Designing a nanobody against a bacterial peptidase M15A C-terminal domain-containing protein

Target sequence: MTIKNRKLSKNFALHEFLTSSTAQRFPEILADQYDPPENVVSNLSYLCNQCLQPIRDTFRYSIRISSGYRCEALNMKVGSTNRSQHLHGQAADCAISDRFLNSPRTANIRRKLEDLVLEKTGRQIRGDVNANYYLFIYVCLRLHRFDIDQVIHEYGTGPGNPAWVHIACSPAATQKGQILAFGRHFSNNVDRPDLNSALRYGTA

Starting nanobody, numbered sequentially along the chain: QVQLQESGGGLVQAGGSLRLSCAVSGITFSSLIMYWYRQAPGKQRELVAIIVQFDITSYADSAKGRFTISRDNTKNTVYLQMDNLKPEDTAVYYCNAKQNRVHYWGQGTQVTVSS

The predicted pose of the binder on its target:
């Protein structure tokens, strides 16, 4: 299989989903990581076109992929289970620079999300949330629209400040619309909020 | 027909440098994962360095900090720059290309590092 600067959608290229600093440290893992099966490439294309590109279009701001596809050896090296959707190209760990928070280009989507959270929860978004929080709540508000399997609020400095957002989307998943949160600031390091609870993570 | 031709080996004193080249023909070069391996007398062949698409590289521990793999897509050539060479680097060096799970090997080039 040939890996080139292949575009999966307008703003996402295949190589963004293969990059791994962990794989780069291990030559044998790097080789497997850069030789994904065709079904993985198809799944990444679905994830991009069904979900990530529409989100990116709405946010008018770049979304960085910190982890996409993981070959089996990489997945084991990072300590993940054989059930991870990263193994199949069905998930991506996504982040947005906090420069998003002060960009004029993003003012309208930020205000819209702030208004929706206030409407649904009765509470205002705090002034100290990060850009990833906005990504998280947007995906939560659009679970059905984007055919989301899972959205995961992961780690960071607190409920309003996830370090990244895991987004999983695939054509054949039997379970849809799961919201999870991981981190030491949650009881038992795991939370499984309903929508309104998830939206309140960054509110006063 | 796929051919890999190594060159640039030879005799060098410890602390010296050599640059190996591997010219590739008969296959689309930009699609390849390229490797350098080496084999010293009486030892198993070992991976030295790998370069994948977008010039992303990785190295065996024995090569880190001293060897650099690179490539020139306009010349269909992969290189191994070897600096601060040591007698234990003495080996036959092979380039290898992988495409679609098939490996293609060069004939090897001898590198000898004298004390």
């Amino acid at each position: 299989m040939t890996i080139k600067n292949r575009k999966l959608s307008k703003n996402f290229a295949l190589h963004e989903f293969l990059t791994s600093s962990t794989a780069q440290r291990f030559p044998e893992i790097l080789a497997d990581q850069y030789d994904p099966p065709e079904n993985v490439v198809s799944n990444l294309s679905y994830l991009c076109n069904q979900c990530l590109q529409p989100i990116r279009d709405t946010f008018r701001y770049s979304i960085r992929i910190s982890s996409g596809y993981r070959c089996e050896a990489l997945n084991m090296k990072v300590g993940s289970t054989n059930r991870s959707q990263h193994l199949h190209g069905q998930a991506a760990d996504c982040a947005i620079s906090d420069r998003f928070l002060n960009s004029p280009r993003t003012a309208n989507i930020r205000r819209k999300l702030e208004d929706l959270v206030l409407e649904k929860t009765g509470r205002q978004i705090r002034g100290d949330v990060n850009a990833n929080y906005y990504l998280f709540i947007y995906v939560c508000l659009r679970l059905h629209r984007f055919d989301i399997d899972q959205v995961i609020h992961e780690y960071g400095t607190g409920p309003g400040n996830p370090a990244w957002v895991h987004i999983a989307c695939s054509p054949a998943a039997t379970q849809k619309g799961q919201i999870l949160a991981f981190g030491r600031h949650f009881s038992n390091n795991v939370d499984r909020p309903d929508l309104n609870s998830a939206l309140r993570y960054g509110t006063a | 027909q796929v051919q890999l031709q190594e060159s640039g080996g030879g005799l060098v004193q410890a602390g010296g440098s050599l640059r190996l080249s591997c010219a590739v023909s008969g296959i689309t070069f930009s699609s390849l994962i390229m490797y350098w391996y080496r084999q010293a007398p009486g030892k198993q062949r070992e991976l030295v360095a790998i370069i994948v698409q977008f010039d992303i590289t990785s190295y065996a521990d024995s090569a880190k900090g001293r060897f650099t793999i690179s490539r020139d897509n306009t010349k269909n050539t992969v290189y191994l720059q070897m600096d601060n060479l040591k007698p234990e680097d003495t080996a036959v060096y092979y380039c290898n290309a992988k495409q679609n799970r098939v490996h293609y090997w060069g004939q090897g080039t001898q590198v000898t590092v004298s004390s």

Every structure and every effect on binding below is a computational prediction, not a measurement.

1. As long as Ser58Gly is included, the binder is predicted to fall far short of the starting design, which remains the current lead. Ser58, in CDR2, hydrogen bonds to the backbone of target Gln24 and rests against target Pro27. With glycine, no reliable pose emerges, perhaps because the hydroxyl that helps position the loop is gone.

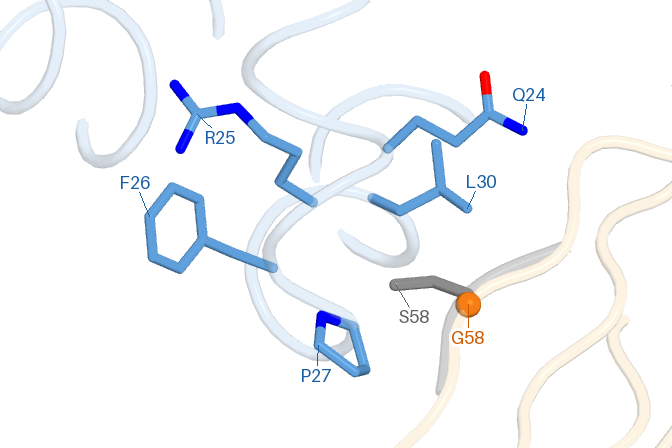
Ser58Gly, overlaid on the earlier design's pose near target Gln24 and Pro27, with the old side chain gray, the new one orange and target residues blue. These views use one predicted model apiece and draw its polar contacts as dashes; the text goes by what most predictions agree on, which may be fewer bonds.

2. Ser31Ala versus the current lead is a tie in predicted binding, so serine stays. Ser31, in CDR1, lies against target Thr2, whereas alanine makes no consistent contact. Binder Phe54 also parts from target Asn5. Neither contact appears to contribute much.

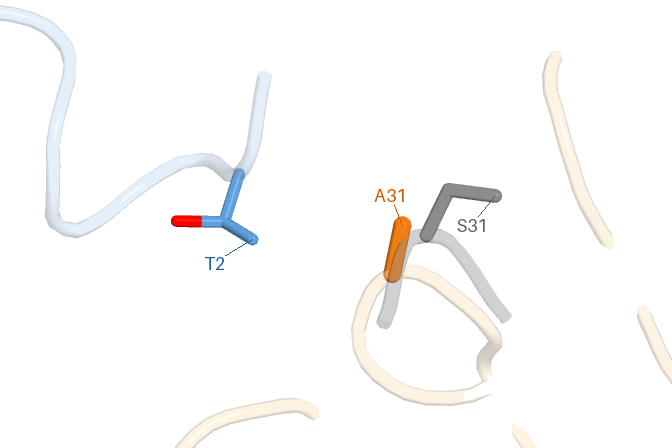
Ser31Ala beside target Thr2.

3. Judged against the current lead, the Ile56Met variant's predicted hold is far looser, and it is dropped. Ile56, in CDR2, nestles against target Gln24, Leu30 and Tyr34. Methionine is also hydrophobic, yet its placement on the target is uncertain. This patch probably needs isoleucine's compact, branched shape.

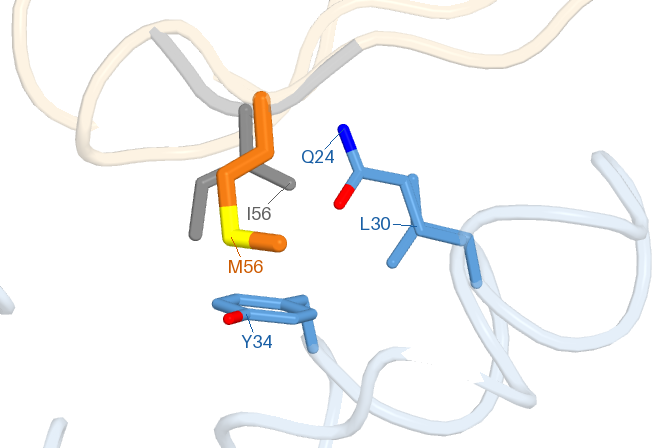
Ile56Met with target Gln24, Leu30 and Tyr34.

4. In silico, Phe54Thr should raise affinity, and this design becomes the current lead. The CDR2 phenylalanine contacts target Lys4, Asn5 and His15, while threonine only grazes target His15 and Tyr34. Binder Gln53 gains a hydrogen bond to the target's Tyr34 backbone, although binder Ser31 and Ile56 lose packing. Removing the bulky ring may let the loop settle more favorably.

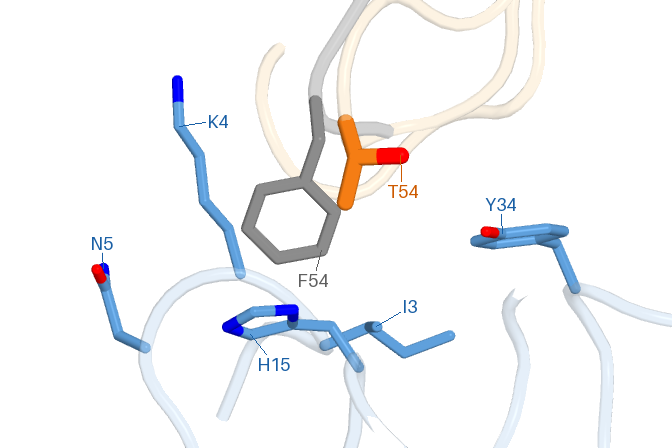
Phe54Thr among target Lys4, Asn5, His15 and Tyr34.

5. The sequence containing Ser31Asp is predicted to bind more tightly and becomes the current lead, retaining Thr54. Serine now merely brushes target Thr2, but aspartate sits against it and forms a hydrogen bond. A carboxylate is a good acceptor, which may suit the target's polar N-terminus.

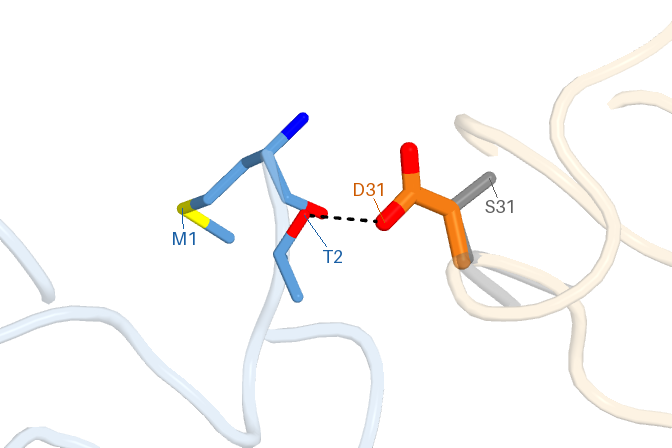
Ser31Asp beside target Met1 and Thr2.

6. With Ser58Asp included, the binder is expected to underperform the current lead badly, so serine stays. Serine's hydrogen bond to the target's Gln24 backbone and its contact with target Pro27 give way to an unresolved pose. Aspartate is larger, charged and normally unable to donate a hydrogen bond. Taken with glycine, it suggests a need for a small, neutral hydroxyl.

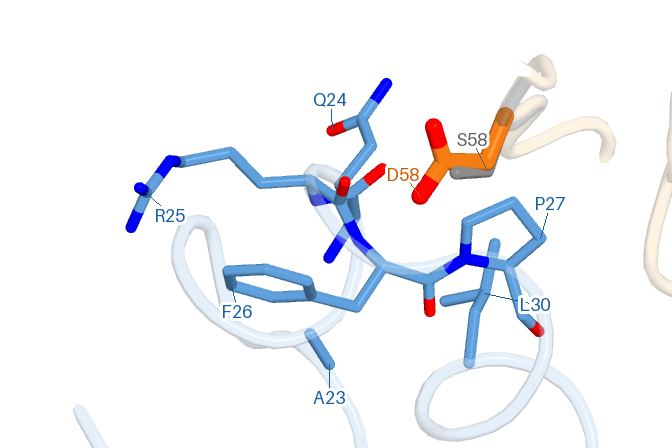
Ser58Asp, overlaid on the earlier design's pose near target Gln24 and Pro27.

7. Ile33Val versus the current lead gives a large predicted advantage to the lead, which is kept. Ile33, in CDR1, fits against target Ala31 and Tyr34. Valine, one carbon shorter, scarcely reaches Tyr34, and binder Asp31 loses its hydrogen bond to target Thr2. The extra carbon apparently fills important space.

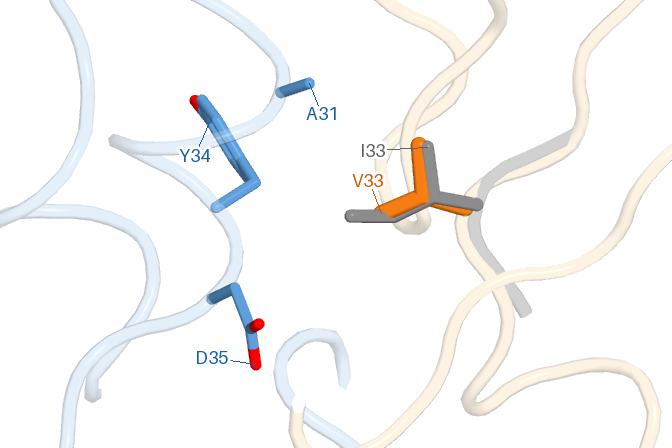
Ile33Val with target Ala31 and Tyr34.

8. Judged against the current lead, the Gln53Leu variant has a looser modelled hold and is set aside. Gln53, in CDR2, touches target Ile3 and hydrogen bonds to the target's Tyr34 backbone. Leucine contacts target Ile3, Lys4 and Tyr34 but cannot make that bond, and binder Asp31 loses its bond to target Thr2. Broader nonpolar contact seems a poor substitute.

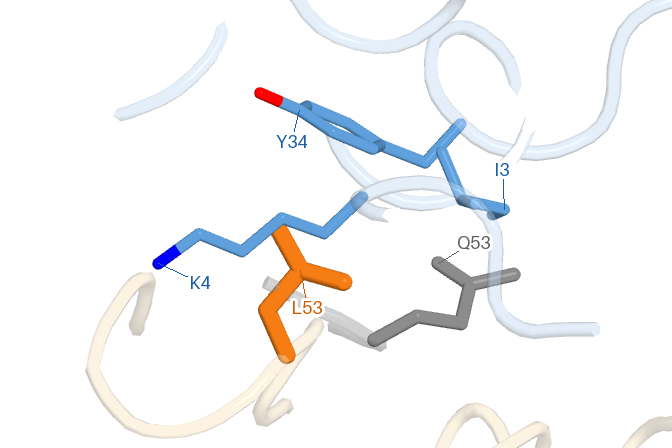
Gln53Leu among target Ile3, Lys4 and Tyr34.

9. In silico, Gln53Glu should lower affinity sharply, so glutamine stays. Glutamate lies along target Thr2, Ile3 and Lys4, bonding to the backbone of the last two instead of Tyr34. Two other hydrogen bonds vanish: binder Asp31 to target Thr2, and binder Thr57 to target Gln24. Like leucine, glutamate lacks the amide donor that probably keeps this loop in register.

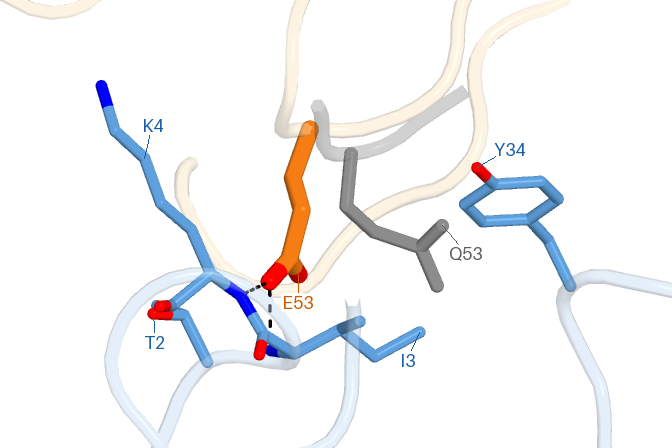
Gln53Glu with target Thr2, Ile3, Lys4 and Tyr34.

10. The sequence containing Lys98Arg is computed to bind more tightly, and it takes over as the current lead, keeping Asp31 and Thr54. Lys98, in CDR3, forms a salt bridge with target Asp35. Arginine bridges both target Asp32 and Asp35 and touches target Ala31, plausibly because its broad guanidinium group can span two carboxylates. Binder Asn100 gains a backbone hydrogen bond to target Asp35, while binder Asp31 loses a bond to target Thr2.

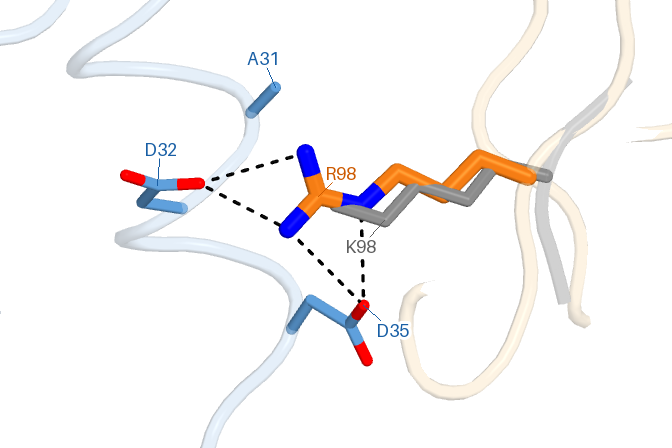
Lys98Arg with target Ala31, Asp32 and Asp35.

11. As long as Asp31Asn is included, predicted binding tracks the current lead closely, and aspartate is kept. In this lead, Asp31 contacts target Met1 and Thr2 and hydrogen bonds to their backbone. Asparagine only rests against Thr2, so the charge and those bonds appear dispensable.

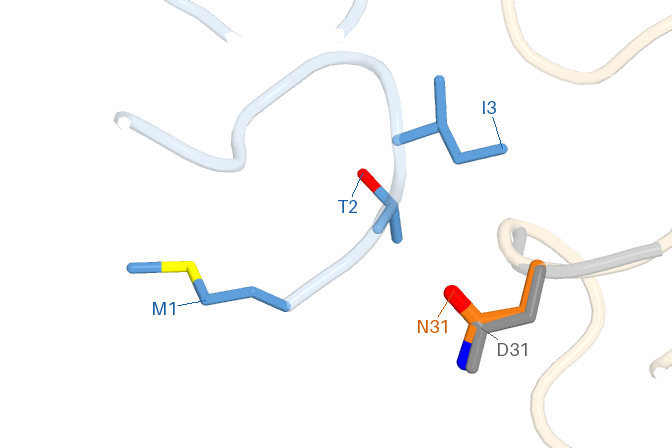
Asp31Asn beside target Met1 and Thr2.

12. Ile33Thr versus the current lead strongly favors the lead in predicted binding, so isoleucine remains. Threonine keeps no stable contact where isoleucine meets target Ala31 and Tyr34, and binder Arg98 also leaves target Ala31. Valine and threonine both retain branching but lack isoleucine's length, suggesting that nonpolar reach matters here.

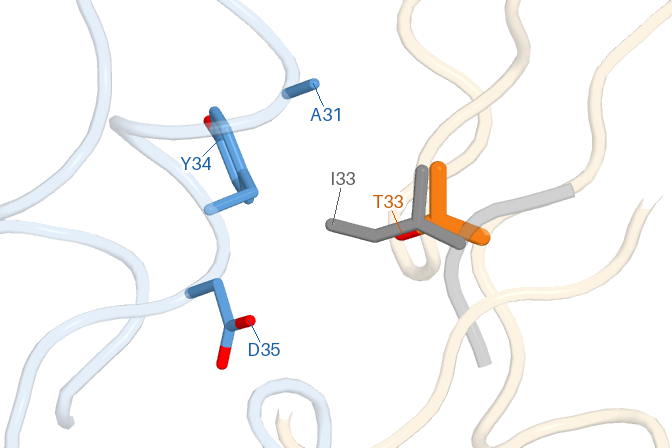
Ile33Thr with target Ala31 and Tyr34.

13. Judged against the current lead, the Arg101Asn variant's computed hold is neither firmer nor looser, and the lead stands. Arg101, in CDR3, makes a salt bridge with target Asp32 and hydrogen bonds with target Asp35. Asparagine retains only the bond from its own backbone to Asp35. The salt bridge may be redundant because binder Arg98 also engages Asp32.

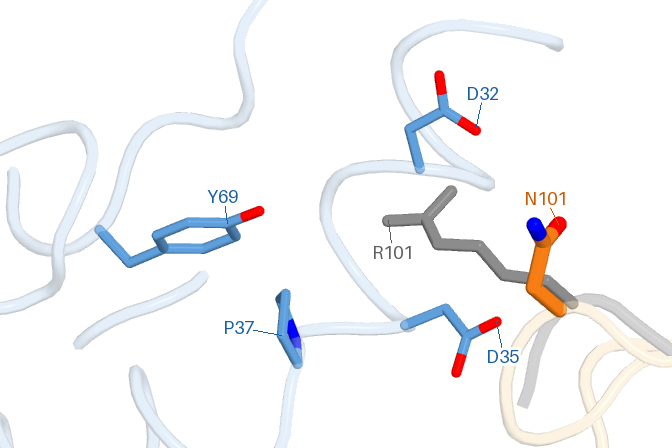
Arg101Asn near target Asp32 and Asp35.

14. In silico, Asp31Ser should leave affinity about the same, and aspartate stays. Serine gives up the hydrogen bonds to target Met1 and Thr2, keeping only a glancing contact with Thr2. This reverses the mutation favored in design 5. Aspartate's benefit may depend on background, mattering less once Arg98 is present, though the contacts do not explain why.

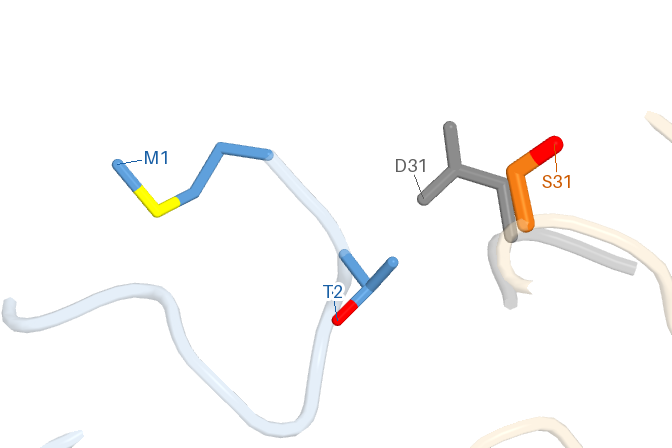
Asp31Ser beside target Met1 and Thr2.

15. The sequence containing Ser30Tyr is expected to bind about as tightly as the current lead and is not adopted. In CDR1, Ser30's backbone hydrogen bond to target Thr2 is replaced by tyrosine packing. Binder Thr54 loses contact with target Tyr34, and binder Asp55 loses its salt bridge with target Lys4. These interactions seem either minor or offset by the ring.

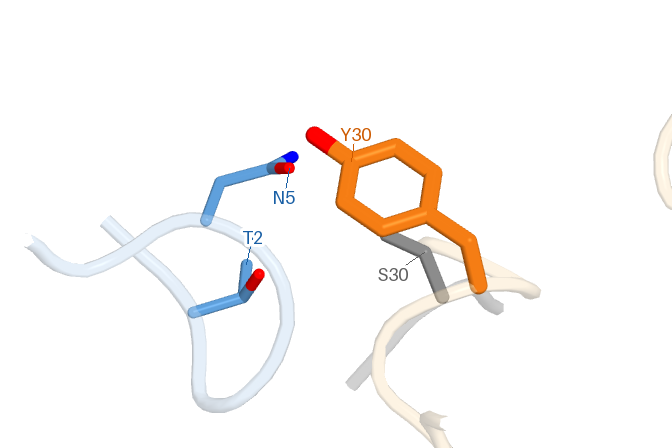
Ser30Tyr near target Thr2 and Asn5.

16. With Asn100Tyr included, the binder should closely match the current lead, which carries on unchanged. Both residues hydrogen bond to target Asp35 through the CDR3 backbone. Any such bond needs only the main chain, which probably explains the tolerance for a much larger side chain.

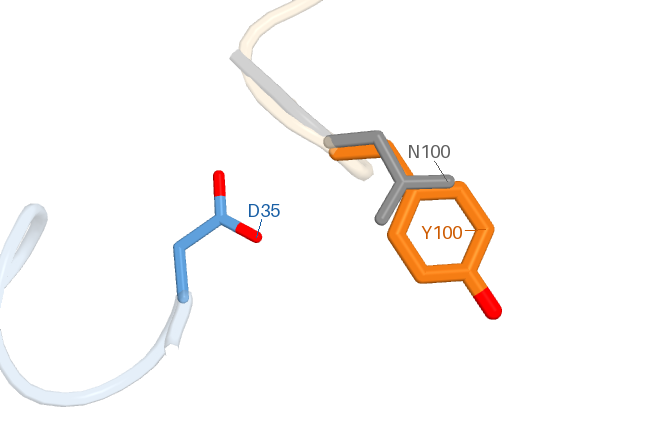
Asn100Tyr beside target Asp35.

17. Arg98Ile versus the current lead gives the lead a wide predicted advantage, so arginine stays. Isoleucine forfeits the salt bridges to target Asp32 and Asp35 and hardly reaches Asp35. Binder Asp55 also loses target Lys4. New contacts, from binder Leu47 to target Glu28 and binder Ile50 to target Leu30, do not compensate. Together with lysine, this suggests that the acidic pair needs a long, positive partner.

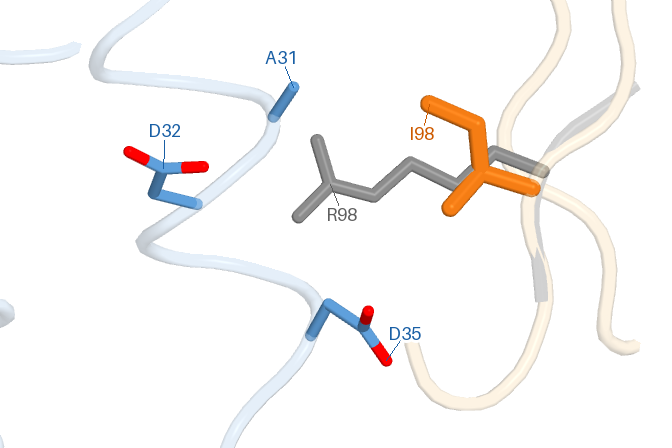
Arg98Ile with target Ala31, Asp32 and Asp35.

18. Judged against the current lead, the Thr57Ile variant's predicted hold is much looser, and it is discarded. The backbone of Thr57, in CDR2, hydrogen bonds to target Gln24, whereas isoleucine only skims target Gln24 and Leu30. Binder Asp31, Ile33 and Gln53 lose packing against target Thr2, Tyr34 and Ile3, respectively. Losing a backbone bond and distant contacts suggests that the binder shifts.

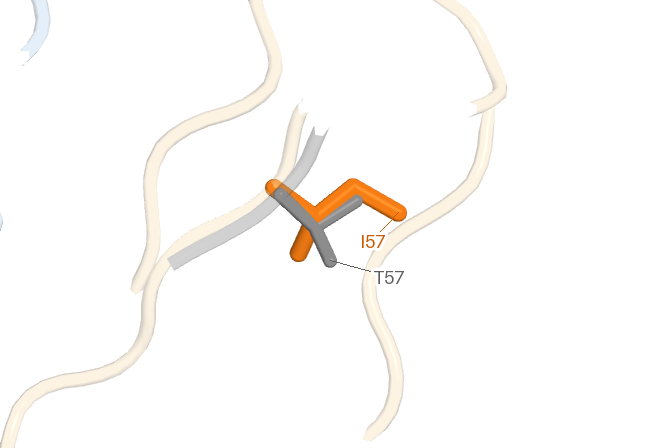
Thr57Ile, with no target residue near enough to be drawn.

The best design overall is design 10, which combines Ser31Asp, Phe54Thr and Lys98Arg. Its interface is modelled with confidence, and it is predicted to bind far better than the starting nanobody.

Final sequence: QVQLQESGGGLVQAGGSLRLSCAVSGITFSDLIMYWYRQAPGKQRELVAIIVQTDITSYADSAKGRFTISRDNTKNTVYLQMDNLKPEDTAVYYCNARQNRVHYWGQGTQVTVSS

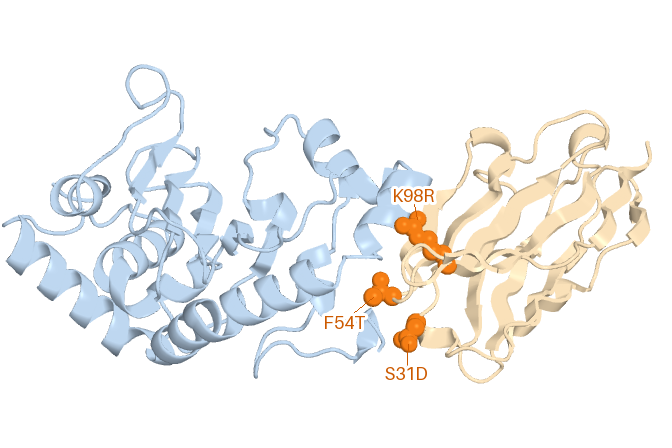
The whole final complex, with the target pale blue, the binder pale orange and side chains that differ from the start as orange spheres.

The predictions favor a binder that closely fits the target's helical patch of Pro27, Leu30, Ala31 and Tyr34. Binder isoleucines at 33 and 56 supply that fit, alongside the untested Leu47, Ile50 and Val52. Around it, they favor Thr57 and Ser58 against target Gln24, a neutral Gln53 amide for the target's Tyr34 backbone, and threonine over phenylalanine at 54. The acidic target pair Asp32 and Asp35 is best served by arginine at binder position 98.

Binder positions 30, 31, 100 and 101 tolerate the substitutions tried, with Asp31 helping in only one background. The changes to avoid are shortening residue 33, using methionine at 56, removing the hydroxyl at 57 or 58, replacing the amide at 53, and removing the positive charge at 98.